How does a nanobody grip a row of helices where tyrosines and greasy side chains lie among charged ones? It has to cover the nonpolar surface without leaving polar groups short of partners. The target here is a tetratricopeptide repeat protein from Bacillus, possibly a single domain of it.

Target: GRPAKDRGGRKAETTAAAKWSEEGDYEKVKDALLEAGSKPDASSDTLKLLAYSEIRLGEYENAEKRFEAVVEKDPSDHTSLYYLAWLYAQKGELAKAEQSVERALAEKPDEEMYKALRDEIKKKTAR

Starting nanobody: DVQLVESGGGSVQAGGSLRLSCAASGRTSSIYETAWFRQAPGKEREFVVAIDFLLGFKSYADSVKGRFTISVDNAKDTVYLQMNSLKPEDTAVYYCAARRFPGSNDREYDYWGLGTQVTVSS

Structure prediction before any mutation:
């Protein structure tokens, strides 16, 4: 891991924020992670937890940017691709949604939630 | 931590209905997905249905689509599985399972209940 503030898979900031997430205080999660998540070297765990709080707070455009940053750093991060596909579909960007969910399925072909989302996007596209 | 308790199982004739409950207790705020699995004697455990609380999105196995409905209470502490038009093939122990966020990269379920028996007779 890295120093306490930014420790790779076990982060001091994400540990504190995870506690607030378990308590349901998503404003505190966002406040704790916003500075770290805005840096170019933000960890994927920081970005994902920040995005989670932003979704819970209804801040979908912000959450989208976080997941896009995760996928830019790690194109195989299938959970971020799944959430991106959903966010793109909510905006009506169905081509991007389809591309993202197909990439998630390439990593986890048997994941039932990814298959269901792909099927939903295909229905919207075929209309 | 988190404890999941299933209830509502029982015996019913084919064509009948049952409603299963999965009650979650403990530190449940980070749970974002609950799923039902089932295991019949001599078979591998199989997916039935899941709901993603973050997105409000649901996924059903093909074998139960149109017959089973998943729902959740307002507090997100209890998930229900309404099972209609039951068939003998639905006979199994039904388990609820939950994922927390942030979770593992492999999408494994973090918590499992002990199961409730559903028996559907011809």
């Amino acid at each position: 891991g890295r120093p306490a503030k930014d420790r790779g898979g076990r982060k001091a900031e994400t540990t504190a924020a995870a506690k607030w997430s378990e308590e349901g205080d998503y404003e505190k999660v966002k406040d704790a992670l916003l500075e770290a998540g805005s840096k170019p070297d933000a960890s994927s765990d920081t970005l994902k937890l920040l995005a989670y709080s932003e979704i819970r707070l209804g801040e979908y455009e912000n959450a989208e940017k976080r997941f896009e940053a995760v996928v830019e750093k790690d194109p195989s991060d299938h959970t971020s691709l799944y959430y991106l596909a959903w966010l793109y579909a909510q905006k009506g960007e169905l081509a991007k949604a389809e591309q993202s969910v197909e990439r998630a399925l390439a990593e986890k072909p048997d994941e039932e939630m990814y298959k269901a989302l792909r099927d939903e996007i295909k229905k919207k596209t075929a209309r | 931590d988190v404890q999941l308790v299933e209830s509502g199982g029982g015996s019913v004739q084919a064509g009948g209905s049952l409603r299963l409950s999965c009650a979650a207790s403990g530190r449940t705020s980070s749970i974002y997905e609950t799923a039902w699995f089932r295991q019949a004697p001599g078979k591998e455990r199989e997916f039935v249905v899941a709901i993603d609380f973050l997105l409000g999105f649901k996924s059903y196995a093909d074998s139960v689509k149109g017959r089973f409905t998943i729902s959740v209470d307002n507090a997100k502490d209890t998930v229900y599985l309404q099972m209609n038009s039951l068939k003998p093939e639905d006979t199994a122990v039904y388990y609820c399972a939950a994922r927390r966020f942030p979770g593992s990269n492999d999408r494994e379920y973090d918590y499992w209940g002990l199961g409730t028996q559903v028996t559907v007779s011809s």

All structures and binding effects here are model predictions, and experiments might show otherwise. Numbering runs sequentially along each chain, with no antibody scheme. Every mutation is in the binder, and each mutant is built on and compared with the working design, the best so far.

What happens with L55W in CDR2 and P102F in CDR3? Computed binding goes down. Binder L55 rests on target Y82, Y83 and W86; tryptophan reaches further residues but leaves Y82. Binder F102 adds packing on target D45 and L49, so wider contact alone is evidently not enough. The start remains the working design.

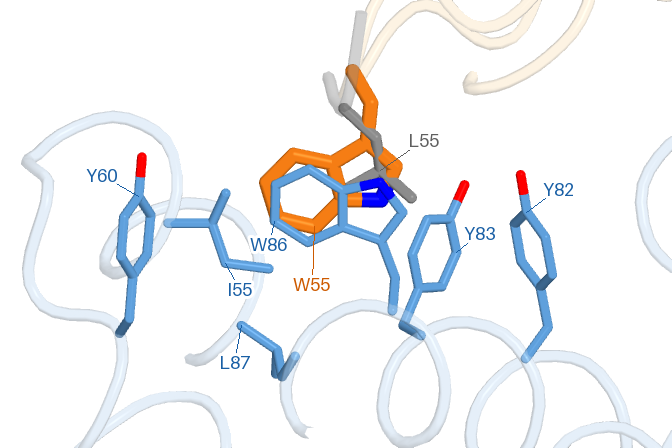
L55W near target Y82, Y83 and W86, with the old side chain gray, the new one orange and target residues blue. Only one of the repeated predictions is pictured each time, with dashes for its possible hydrogen bonds; the text follows the consensus of the predictions, so the two can differ.

How do S30Y, L54W, S59I and R100N fare together? Computed binding goes down sharply, and the mutant is dropped. The pose shifts, and binder position 54, which lay against target Y52, I55, R56 and Y83, keeps only Y52. The binder also loses R100's salt bridge to target E22 and S59's hydrogen bond to the backbone of target E112. Any of these could matter.

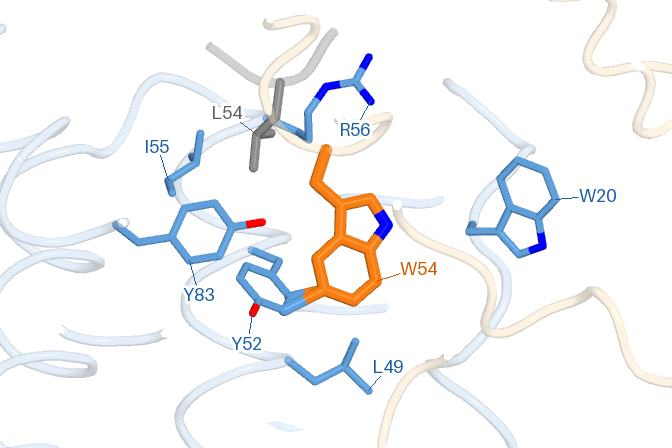
L54W beside target Y52, I55, R56 and Y83.

What does F53L do in CDR2? Computed binding goes up, making this the working design. The phenylalanine has no steady contact, and leucine only grazes target R56. The benefit may be indirect: binder I31 gains a backbone hydrogen bond to target R56, and binder R107 settles against target E111.

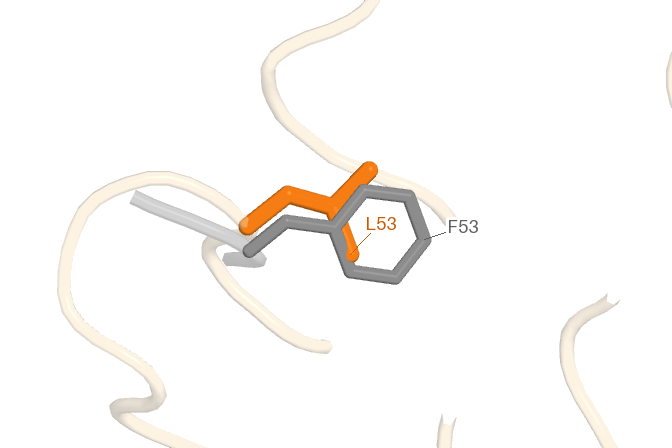
F53L, with no target residue close enough to draw.

And L54F, one position along? This sends computed binding down, so leucine stays. The ring keeps target Y52 and R56 but loses I55 and Y83, while backbone hydrogen bonds from binder S29 and I31 disappear. A bulky ring probably fits this spot poorly.

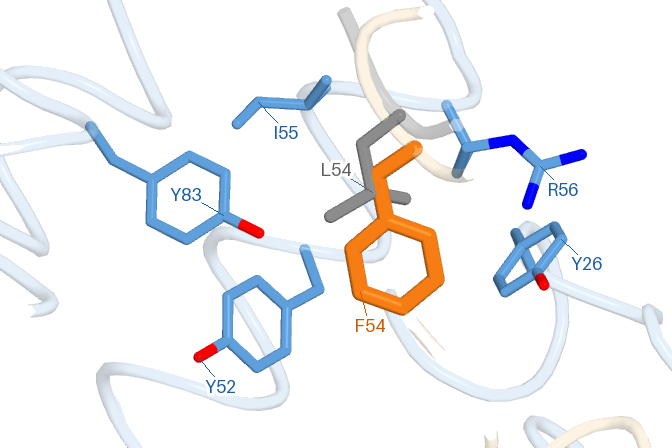
L54F among target Y52, I55, R56 and Y83.

What comes of pairing D52E with R99Y? Computed binding goes far down, and neither is kept. Binder D52 hydrogen-bonds to target Y82 and Y83, whereas the longer glutamate, in a different pose, keeps only the Y83 bond. Neutral tyrosine also gives up binder R99's salt bridge to target E111.

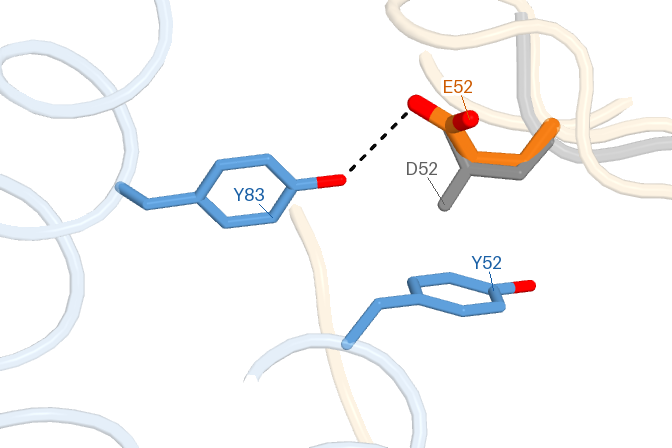
D52E near target Y52 and Y83, with the old binder laid onto the new pose.

What about D52Y alone? Computed binding goes down steeply, and the mutant is discarded. It cannot be placed on the target with confidence, so its contacts are unknown. A short carboxylate suits the hydroxyls of target Y82 and Y83, and a large ring likely cannot stand in for it.

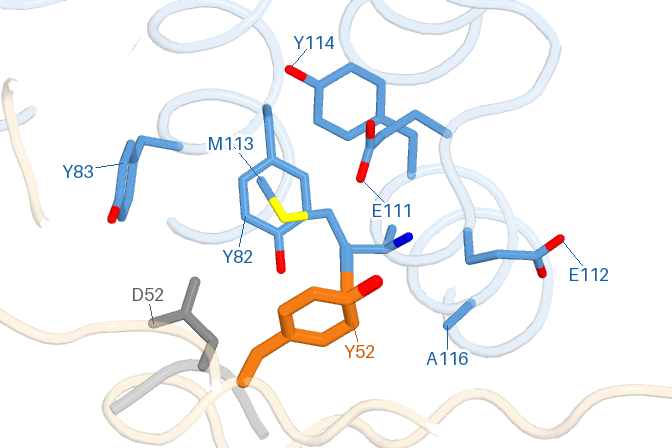
D52Y with target Y82, Y83 and M113 among the surrounding residues.

How does the design respond to S29R in CDR1 with L55K? Computed binding goes down by a wide margin, so both are set aside. Arginine replaces binder S29's side-chain hydrogen bonds to the target backbone from S21 to G24 with packing and backbone bonds. Lysine at binder 55 keeps only target W86, and its charge plausibly suits this aromatic patch less than leucine does.

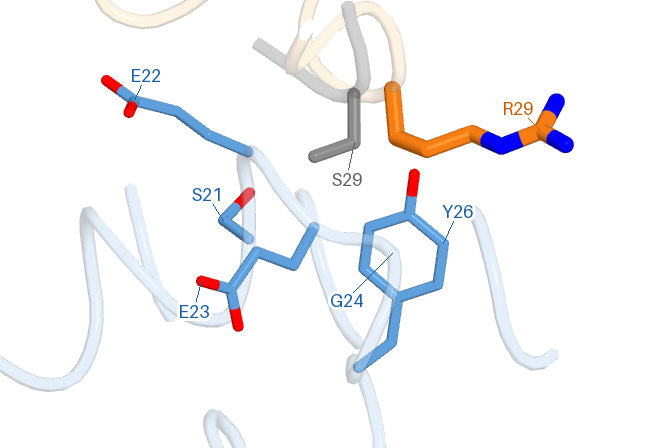
S29R beside target S21, E22, E23, G24 and Y26.

Where do D52Q and F101I lead? Computed binding goes a long way down, leaving the working design unchanged. Binder Q52 hydrogen-bonds to target Y83 but not Y82. The pose shifts, carrying binder position 101 from target L49 and Y52 to A116, L117 and E120, and binder R100 loses its salt bridge.

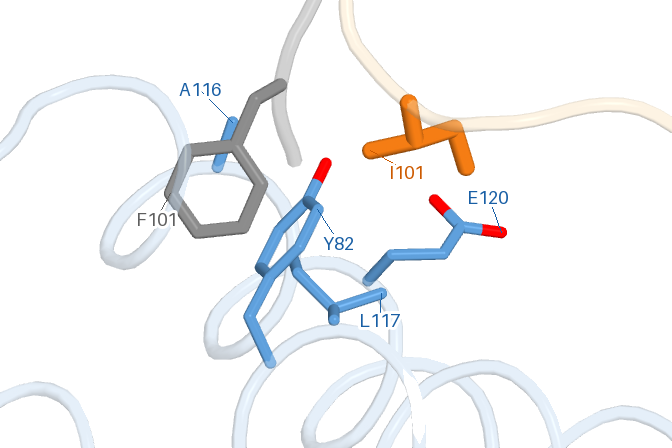
F101I near target A116, L117 and E120, with the old binder laid onto the new pose.

What if D52Q comes with E33L? Computed binding goes down heavily, and this pair is rejected too. Leucine removes a like charge near target E111 and packs on target M113, which looks helpful. But binder Q52 bonds to neither target Y82 nor Y83. Losing aspartate is the common thread in these mutants at position 52, and the likelier cause.

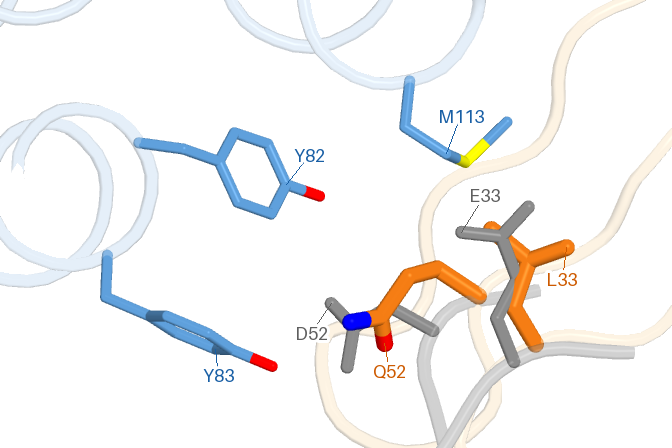
D52Q and E33L near target Y82, Y83 and M113.

What is the effect of Y32W in CDR1 plus S59K in CDR2? Computed binding goes down, and neither carries forward. Binder W32 packs on target Y83, which the tyrosine only brushes. Lysine lies against target E112 and A116 but forms no salt bridge and forfeits serine's hydrogen bond to the E112 backbone, perhaps the greater loss.

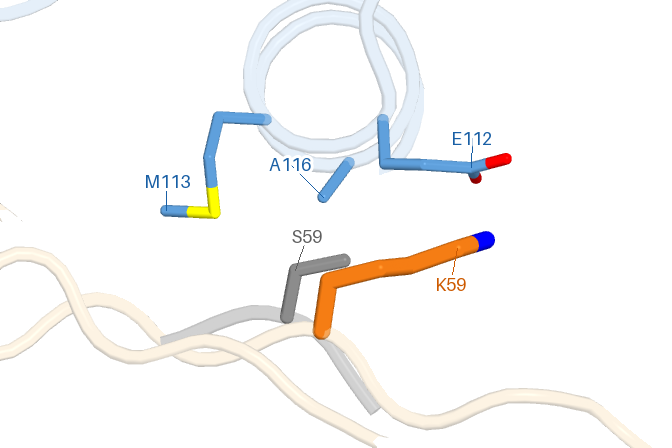
S59K beside target E112, M113 and A116.

How do L54A and F57L, both in CDR2, turn out? Computed binding goes up, and both enter the working design. Binder A54 still touches target Y52 and R56, while binder L57 keeps target M113, A116 and L117 but releases E120. The pose shifts, bringing binder Y32 onto target Y83 and breaking binder R100's salt bridge. Smaller side chains may let the loop seat better, though neither mutation is tested alone.

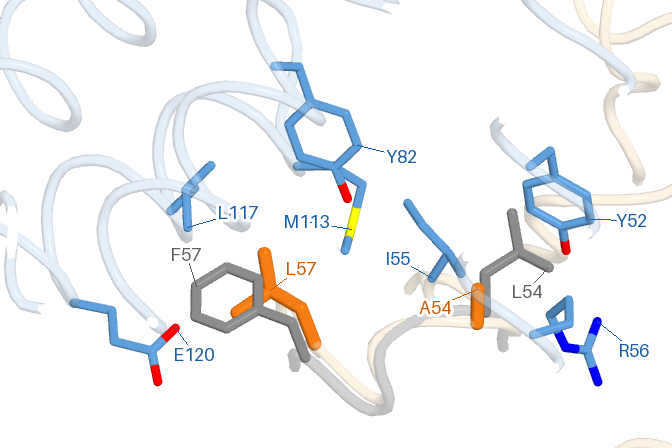
F57L and L54A with target Y52, R56, M113, L117 and E120.

What follows from R99Y with D106R, both in CDR3? Computed binding goes down markedly, so both are abandoned. Binder Y99 hardly reaches target E111, and binder R106 takes over the salt bridge in a shifted pose. A positive charge delivered from elsewhere apparently does not make up for R99, although R106 could carry its own cost.

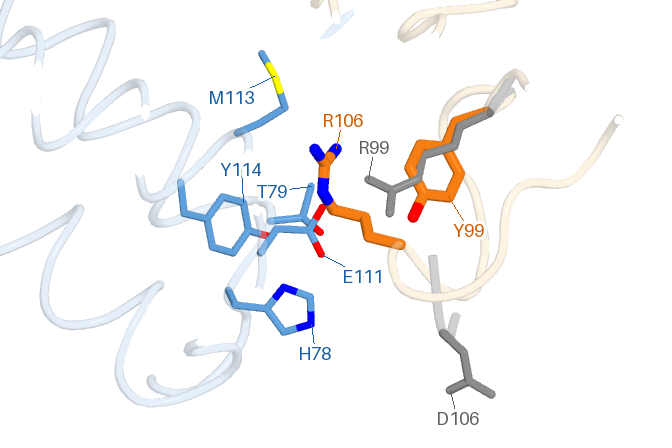
D106R and R99Y around target E111, with the old binder laid onto the new pose.

What do S29G, T34M, F101Y and D110G do as a set? Computed binding goes up, and all four join the working design. As the pose shifts, binder G29 makes a backbone-to-backbone hydrogen bond with target E22, and binder R27 gains a salt bridge there. Binder position 101 leaves a largely aromatic patch and, as tyrosine, hydrogen-bonds to target E22 too. Binder positions 34 and 110 have no steady contact before or after. The gathering around E22 may explain the gain, but no single mutation can be credited.

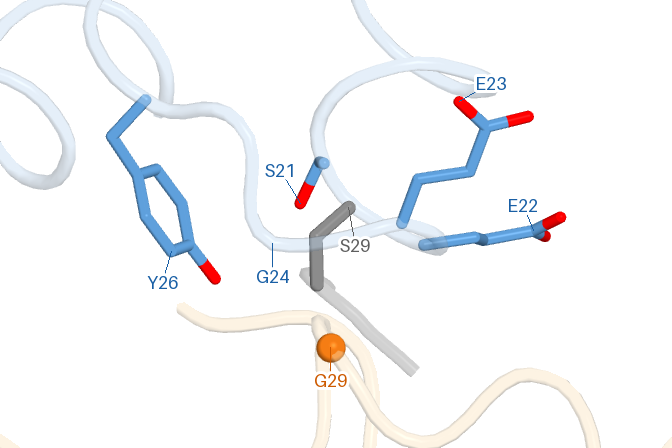
S29G alongside target S21, E22, E23, G24 and Y26.

What do R100G and N105P bring to CDR3? They take computed binding down and are not kept. Binder R100, by now paired again with target E22, loses that salt bridge. Binder N105 hydrogen-bonds to target D77, H78 and T79, whereas proline, lacking both the side-chain amide and a backbone NH, makes no steady contact.

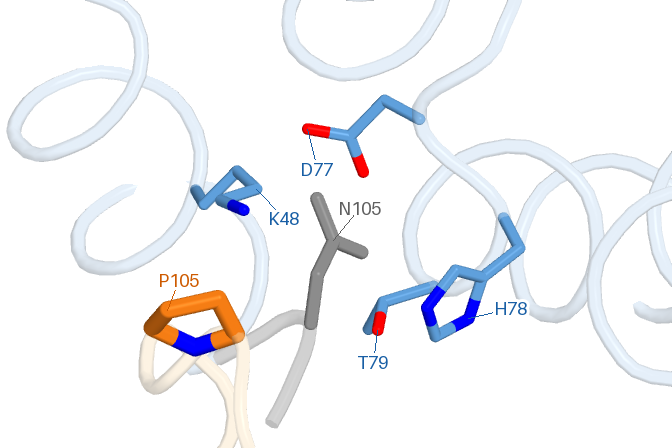
N105P near target K48, D77, H78 and T79.

How does I31V in CDR1 compare? Computed binding stays about level, and isoleucine remains. Either side chain only skims target Y52, so one methyl group probably matters little.

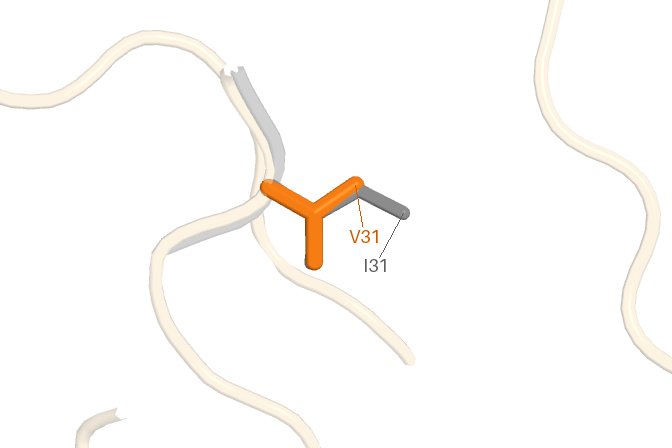
I31V, with no target residue near enough to draw.

The best design overall carries S29G, T34M, F53L, L54A, F57L, F101Y and D110G. Its computed binding is far above the start's, with a confidently predicted interface.

Final nanobody: DVQLVESGGGSVQAGGSLRLSCAASGRTGSIYEMAWFRQAPGKEREFVVAIDLALGLKSYADSVKGRFTISVDNAKDTVYLQMNSLKPEDTAVYYCAARRYPGSNDREYGYWGLGTQVTVSS

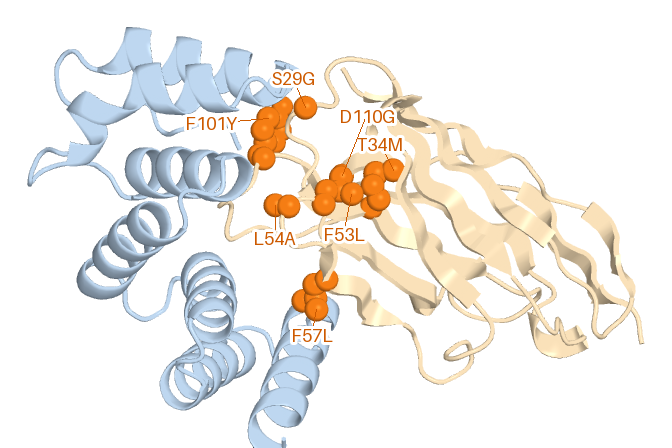
The final complex, with the target pale blue, the binder pale orange and side chains that differ from the start as orange spheres.

For this target, the predictions favor a short aspartate at binder 52, hydrogen-bonded to target Y82. Around it they favor modest nonpolar side chains: leucine at 55 against target Y82, Y83 and W86, leucine at 57 against target M113, A116 and L117, alanine at 54 against target Y52, and leucine at 53. The target's acidic residues are met by binder R99 at E111 and by binder R27, R100 and Y101 at E22, where the backbone of binder G29 also bonds. Small polar side chains complete the interface, with binder S59 on the backbone of target E112 and binder N105 at target D77 to T79.

The predictions argue most clearly against tyrosine at binder 52 and phenylalanine at 54. With less certainty, because those mutations come in groups, they discourage other replacements at 52, tryptophan at 54 or 55, lysine at 55, and giving up S59, R99, R100 or N105.